# Fitting a nanobody to acetolactate synthase

A tyrosine sits in a loop of acetolactate synthase from Bacteroidota, next to an aspartate and near strands bearing hydrophobic side chains. This surface is the target of a 117-residue nanobody.

Target sequence: MKTIKQISIFLENQRGKLSDILTALKDENIEIQAASVADTIDYGILRLITSNQVKASELLSAKGHLVIINEVLAIEVESDTAAFANAIDVLTSGGCTINYLYTFHKAGKLVLIIRPSNLEKAEKVALSNGLNLIRGWE

Starting nanobody: QVQLQESGGGLVQAGGSLRLSCAASGSISSSNFMGWYRQAPGKQRELVAVIGSKQSLFADSVKGRFTISRDNAKNTVYLQMDSLRPEDTAVYYCNADLVNRNPEDYWGQGTQVTVSS

Folding the sequences together gives this model.
Amino acid sequence: MKTIKQISIFLENQRGKLSDILTALKDENIEIQAASVADTIDYGILRLITSNQVKASELLSAKGHLVIINEVLAIEVESDTAAFANAIDVLTSGGCTINYLYTFHKAGKLVLIIRPSNLEKAEKVALSNGLNLIRGWE
Amino acid sequence: QVQLQESGGGLVQAGGSLRLSCAASGSISSSNFMGWYRQAPGKQRELVAVIGSKQSLFADSVKGRFTISRDNAKNTVYLQMDSLRPEDTAVYYCNADLVNRNPEDYWGQGTQVTVSS
């Protein structure tokens, strides 16, 4: 399956400290390429794409953070709104539901990080319609 | 499509124990946070415990008394509640897909726990 690893970190509304996580990554020279915070009254989730997902997840887990690794799609498109819109239209027209997405720029392109409700279906729809699924950037 | 079924609630005397379970049907990623929340009458829903792949997290009020575990093959999370107190009385809700932040789709119906003195 053409997916990438995302780090997900559970944040308590009062005790999950974003600054502690950032400091830990900084101290180990791990770069954050993309981040997304989903926050509600009940809890938050910090989502990270880093330069070294294995090292980052192990480090943060060892420091007592509640950490998991998720599979997500990474779709590389031209860095413009029309390319973004087309990628989303492909997935939704193919019957996919997107749970969340966030983006970052790399090498002049836009990378869409997408968690669909059905990962296998979304991968198939994306590939069948010529979207550029990437497996990672190092 | 995902349905959650909490079970194991009931009436118990203070100092007693209960074991809650929550089974998820449908497609849930095994790489997820699963957890328990509770809501007492007139209070806000509060976190009780959450479990990831290696670590778990507990509300301060239940640390040392409650244990959380999961069976990924069954998509089931368990809450072992020991040394129960009257203030633990609440409806307990599970969520088996916390990482996706769409809680309406994945909250169970709840199971009542009542602790008598």
């Amino acid at each position: 399956m053409k997916t990438i690893k995302q780090i997900s970190i559970f944040l308590e509304n009062q005790r999950g400290k974003l600054s502690d996580i950032l400091t830990a990554l900084k101290d180990e020279n791990i770069e954050i390429q993309a981040a997304s915070v989903a926050d509600t009254i009940d809890y938050g989730i910090l989502r990270l794409i880093t330069s070294n997902q294995v090292k980052a997840s192990e480090l943060l887990s060892a420091k007592g953070h509640l950490v998991i690794i998720n599979e997500v799609l990474a779709i590389e498109v031209e860095s413009d709104t029309a390319a973004f819109a087309n990628a989303i239209d492909v997935l939704t027209s193919g019957g996919c539901t997107i749970n969340y997405l966030y983006t970052f720029h790399k090498a002049g392109k836009l990378v869409l990080i997408i968690r669909p409700s059905n990962l296998e279906k979304a991968e198939k729809v994306a590939l069948s319609n010529g979207l550029n699924l990437i497996r990672g950037w190092e | 499509q995902v349905q959650l079924q909490e079970s194991g609630g009931g009436l118990v005397q203070a100092g007693g124990s209960l074991r809650l379970s929550c089974a998820a049907s449908g497609s849930i990623s095994s790489s997820n946070f699963m957890g328990w929340y509770r809501q007492a009458p007139g209070k806000q829903r509060e976190l009780v415990a959450v479990i990831g792949s290696k670590q778990s997290l507990f509300a301060d009020s239940v640390k040392g008394r409650f244990t959380i575990s999961r069976d990924n093959a069954k998509n089931t999370v368990y809450l072992q509640m020991d040394s129960l107190r009257p203030e633990d009385t609440a409806v307990y809700y599970c969520n088996a897909d916390l990482v996706n932040r769409n809680p309406e789709d994945y909250w169970g119906q709840g199971t009542q726990v009542t602790v008598s003195s």

Numbering is sequential along each chain and follows no antibody scheme. At the outset, binder L98 in CDR3 rests against that tyrosine, target Y43. Binder F33 in CDR1 covers a patch including target F10, I45, L66 and I68, while binder R45 in the framework forms a salt bridge with target D42.

Each step alters the parent sequence, meaning the best design so far. All structures and effects described here come from computation, not experiment.

## Step 1: V99I

Relative to the parent sequence, V99I leaves the predicted association essentially unaltered and is not kept. This CDR3 residue retains its backbone hydrogen bond to target R47, which needs no particular side chain, and gives up packing against target I68 at no evident cost.

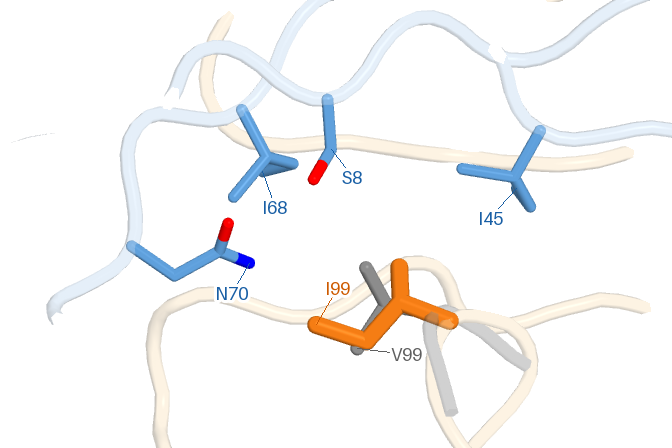
V99I near target S8, I45, I68 and N70, with the old side chain gray, the new one orange and target residues blue. These views use one predicted model apiece and draw its polar contacts as dashes; some don't hold up in repeat predictions, and the text doesn't count them.

## Step 2: L98I and N100R

The L98I and N100R pair severely compromises predicted affinity and is discarded. In the parent, binder L98 packs against target Y43 and bonds to it through the backbone, while binder N100 touches target N99. The variant cannot be placed reliably on the target, so neither new contacts nor individual blame can be assigned.

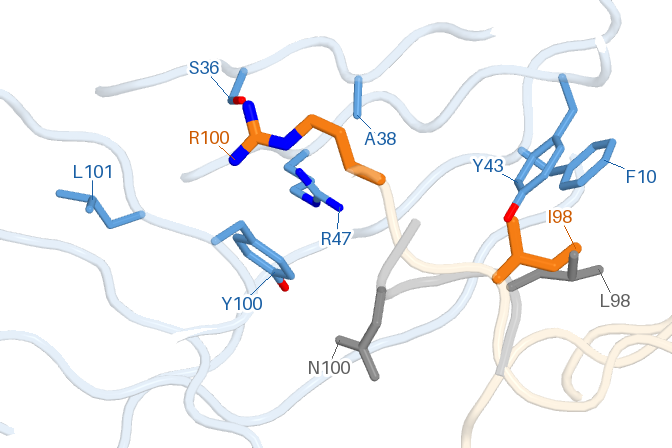
L98I and N100R laid onto the parent's pose, near target F10, Y43, R47 and Y100.

## Step 3: R101W

In this binder, R101W makes little difference to modelled binding, and the parent stands. The CDR3 arginine only grazes target R47, whereas tryptophan lies across target A38, D39, T40 and Y43. Binder V99 loses its backbone bond to target R47, which may offset the added packing.

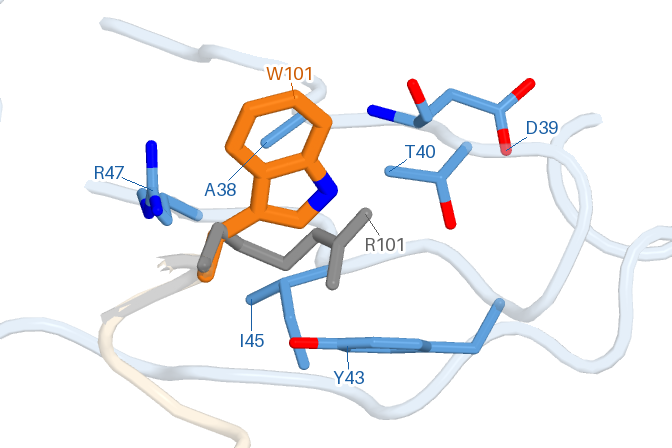
R101W with target A38, D39, T40, Y43 and R47.

## Step 4: G52W and Q55S

Together, G52W and Q55S are predicted to render the binder less potent at binding, and both are dropped. In CDR2, tryptophan presses on target L66 and I68, which glycine hardly reaches, but serine loses the glutamine's hydrogen bond to the backbone of target S61. Binder Y37, V50 and V99 also lose contacts. Either change could be responsible.

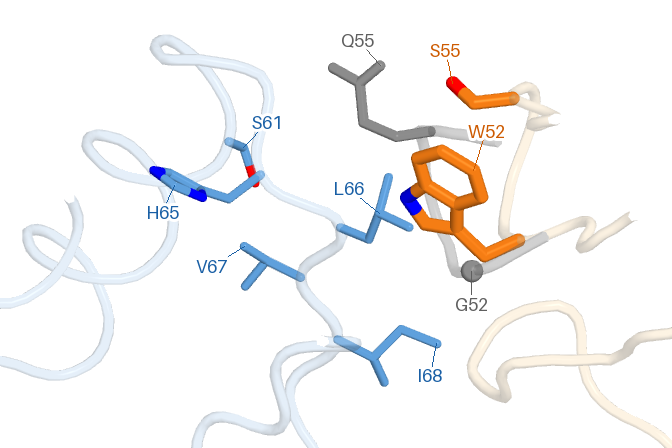
G52W and Q55S with target S61, L66 and I68.

## Step 5: G52A

Compared with the parent sequence, G52A strengthens the predicted association and is carried forward. The added methyl group in CDR2 settles against target I68. This hydrophobic contact, perhaps helped by a less flexible backbone, seems to outweigh the loss of binder V99's backbone bond to target R47.

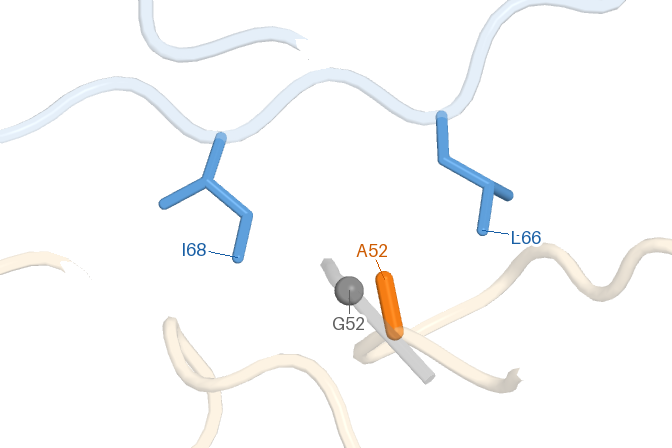
G52A beside target L66 and I68.

## Step 6: N100V

The N100V change compromises computed affinity, so asparagine stays. In the current parent, this CDR3 residue hydrogen-bonds to target N70 and R115, and through its backbone to target N99. Valine keeps no stable contact, probably because its nonpolar side chain cannot serve these polar partners.

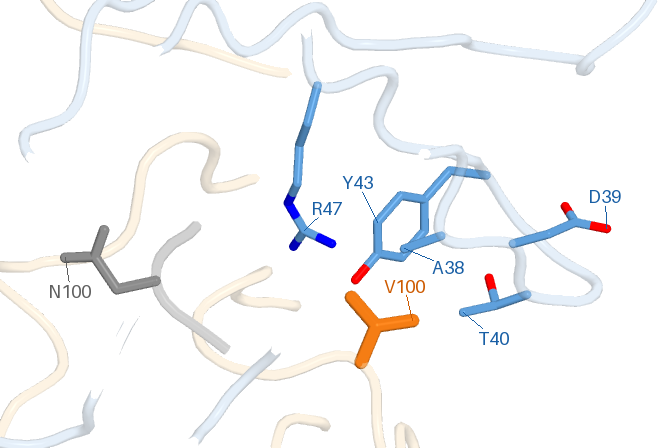
N100V, with the parent laid onto the new pose, near target A38, T40, Y43 and R47.

## Step 7: S56D

In this binder, S56D sharply reduces predicted binding and is rejected. Serine and aspartate alike only brush target L66 from CDR2, so the local contacts do not explain the result. Elsewhere, binder D97 loses its hold on target Y43 and I45, although binder F33, Q55 and L98 gain contacts.

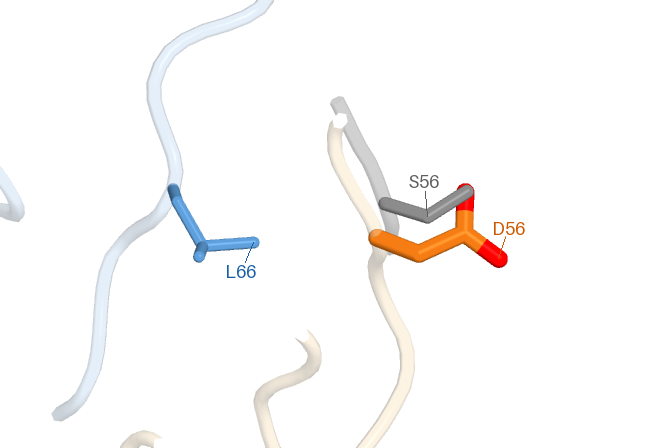
S56D beside target L66.

## Step 8: F33I

F33I makes the nanobody a weaker binder in the prediction, and phenylalanine is retained. The CDR1 ring spans target I9, F10, I45, L66 and I68, but isoleucine reaches only L66 and I68 of that patch. Binder D97 also parts from target Y43. Hydrophobicity alone appears insufficient here without the breadth of a ring.

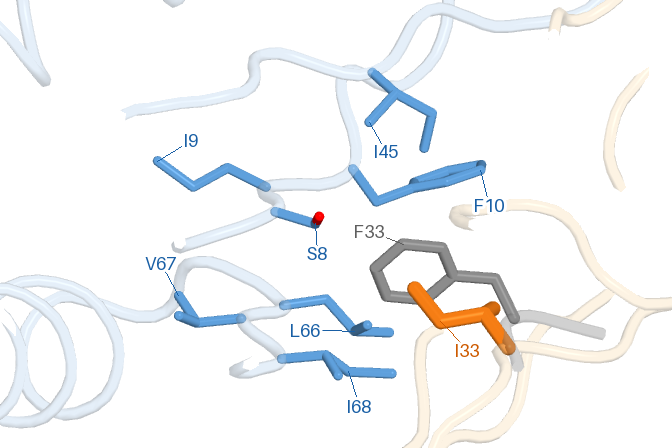
F33I with target I9, F10, I45, L66 and I68.

## Step 9: D97V

Relative to the parent sequence, D97V strengthens the modelled association and joins G52A in the new parent. Valine gives up the aspartate's hydrogen bond to target Y43 but still packs against target Y43 and I45, plausibly sparing the cost of burying a charge. Further along CDR3, binder P103 gains packing with target I45, while binder V99 and E104 gain backbone bonds to target R47 and Y43, respectively.

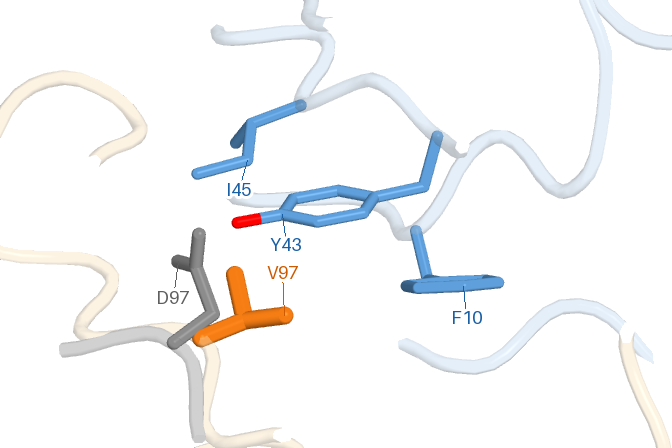
D97V with target F10, Y43 and I45.

## Step 10: V97F

The V97F change lowers predicted affinity, so valine remains. Phenylalanine still touches target Y43 but trades target I45 for F10, and binder V99 loses its backbone bond to target R47. Although binder F33 and Y37 gain contacts, the ring may be too bulky for CDR3 to sit as well.

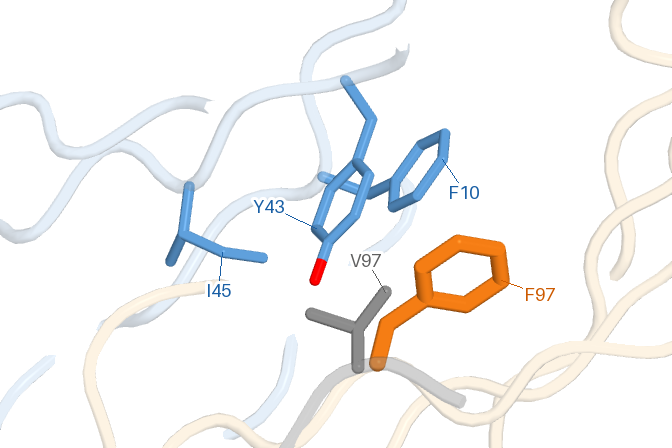
V97F with target F10, Y43 and I45.

## Step 11: N102H

In this binder, N102H does not appreciably alter computed binding and is set aside. The CDR3 asparagine's hydrogen bond to target R47 gives way to histidine packing against target A38. Binder E104 loses a bond to target Y43 as binder D105 gains one, so the exchanges may roughly cancel.

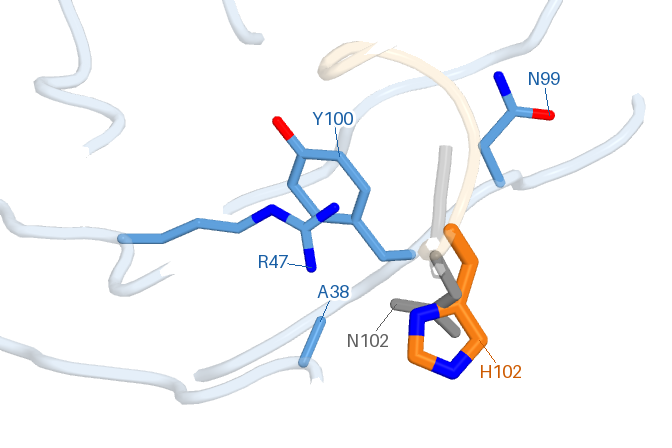
N102H with target A38, R47, N99 and Y100.

## Step 12: S30R and F33Y

S30R with F33Y leaves the binder's expected potency about the same, and neither is adopted. In CDR1, serine scarcely meets target I68 and arginine finds no lasting partner. Tyrosine preserves much of the ring's packing and adds hydrogen bonds to the backbone of target S8, F10 and L66. Binder V97 and V99 lose some packing, possibly balancing that gain.

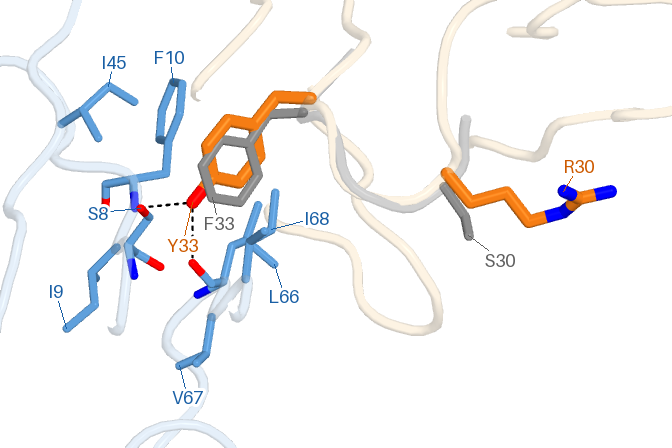
S30R and F33Y with target S8, F10, I45, L66 and I68.

## Step 13: Q55R

Against the parent sequence, Q55R hardly shifts the predicted association and is not kept. Both CDR2 side chains hydrogen-bond to the backbone of target S61, and arginine replaces glutamine's further bond to that serine with packing. Either long hydrogen-bond donor seems able to reach this helix.

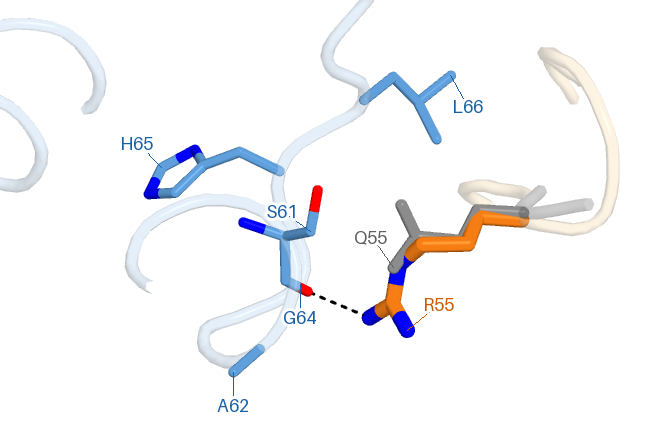
Q55R with target S61, A62, H65 and L66.

## Step 14: P103V and D105G

The P103V and D105G pair boosts predicted affinity, and both enter the parent sequence. Valine keeps most of proline's packing, against target A38, T40, Y43 and I45, and adds a backbone hydrogen bond to target Y43. Unlike proline, it has a backbone NH to donate. Glycine, lightly touching target Y43, replaces an aspartate with no steady partner. Binder V99 and N102 lose their bonds to target R47. Neither CDR3 change is tested alone, so the credit belongs to the pair.

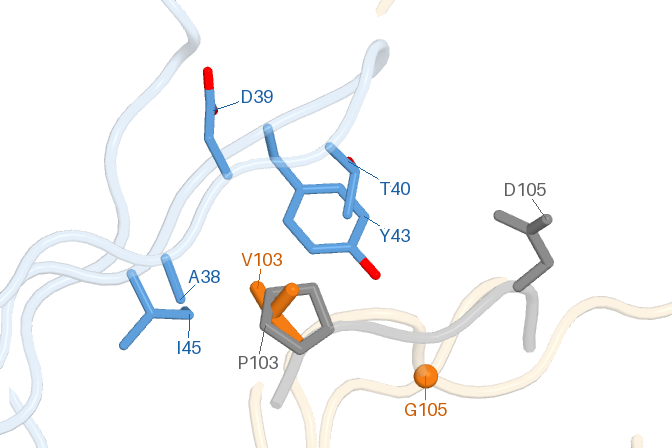
P103V and D105G with target A38, T40, Y43 and I45.

## Step 15: N32G and G105N

In this binder, N32G with G105N greatly reduces modelled binding, and the parent stands. Binder position 32 in CDR1 only skims target I68 either way. Binder N105 now leans on target Y43, while binder V103 loses its bond to that tyrosine and its packing with target Y43 and I45. The asparagine may displace the valine, though a glycine that loosens CDR1 could also contribute.

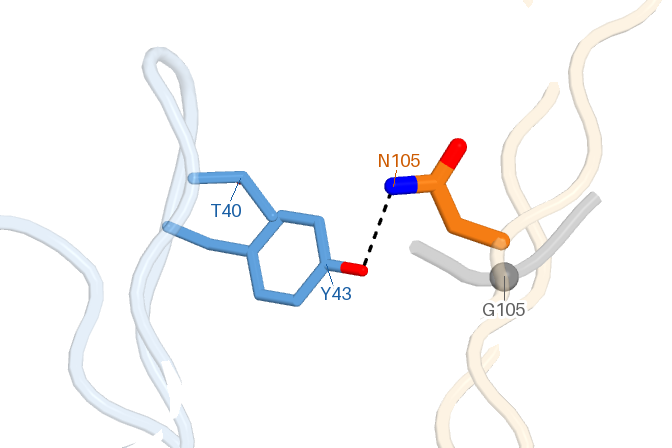
G105N beside target T40 and Y43.

## Step 16: A52F

A52F is predicted to render the binder neither more nor less potent, so alanine stays. Phenylalanine touches target V67 as well as I68, while binder Q55 moves its bond from the backbone of target S61 to that of V67. Binder F33 and V97 both lose target I45. A ring thus seems to fit here, but with no net benefit.

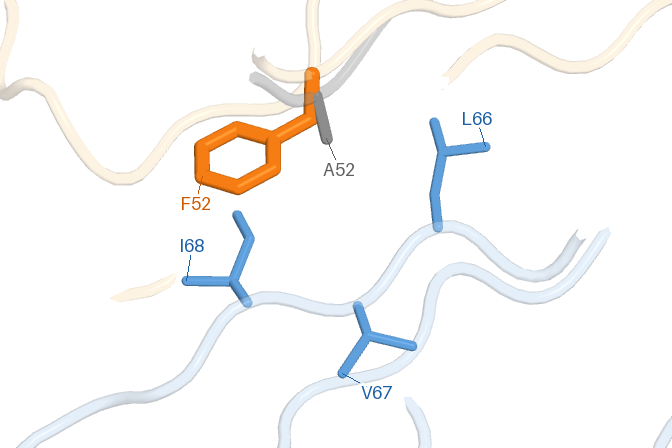
A52F with target L66, V67 and I68.

## Step 17: L57K

Relative to the parent sequence, L57K leaves the computed association much as it is and is not adopted. The CDR2 lysine maintains packing with target L66, loses it with target E12 and comes near the like charge of target K17. Its flexibility may limit the repulsion.

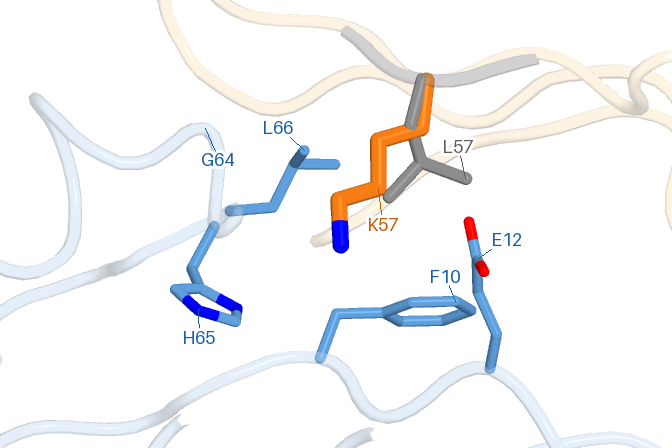
L57K with target F10, E12, H65 and L66.

## The design with G52A, D97V, P103V and D105G

The best design overall comes from step 14 and is predicted to bind far better than the starting nanobody, with a confidently modelled interface.

Final sequence: QVQLQESGGGLVQAGGSLRLSCAASGSISSSNFMGWYRQAPGKQRELVAVIASKQSLFADSVKGRFTISRDNAKNTVYLQMDSLRPEDTAVYYCNAVLVNRNVEGYWGQGTQVTVSS

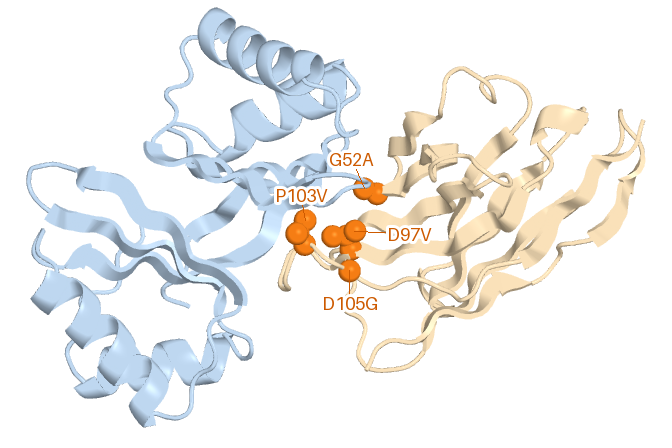
The final complex, with the target pale blue, the binder pale orange and the side chains that differ from the start as orange spheres.

## What this target wants from a binder

On the target's hydrophobic patch around F10, L66 and I68, the predictions favor an aromatic ring at binder position 33 and a nonpolar side chain at 52, where alanine is enough. Around target Y43 and I45, they favor compact hydrophobic residues: valine at binder position 97, and valine at 103 paired with glycine at 105.

Polar contacts complete the modelled interface. Asparagine is preferred at binder position 100, facing target N70 and R115. A long donor at binder position 55 reaches target S61, and binder R45, never varied, pairs with target D42.

The predictions argue against isoleucine at binder position 33, aspartate at 56, aspartate or phenylalanine at 97, and valine at 100, as well as the pairs L98I with N100R, G52W with Q55S, and N32G with G105N. Larger side chains often add contacts without improving predicted binding, so each new contact is best weighed against those lost elsewhere.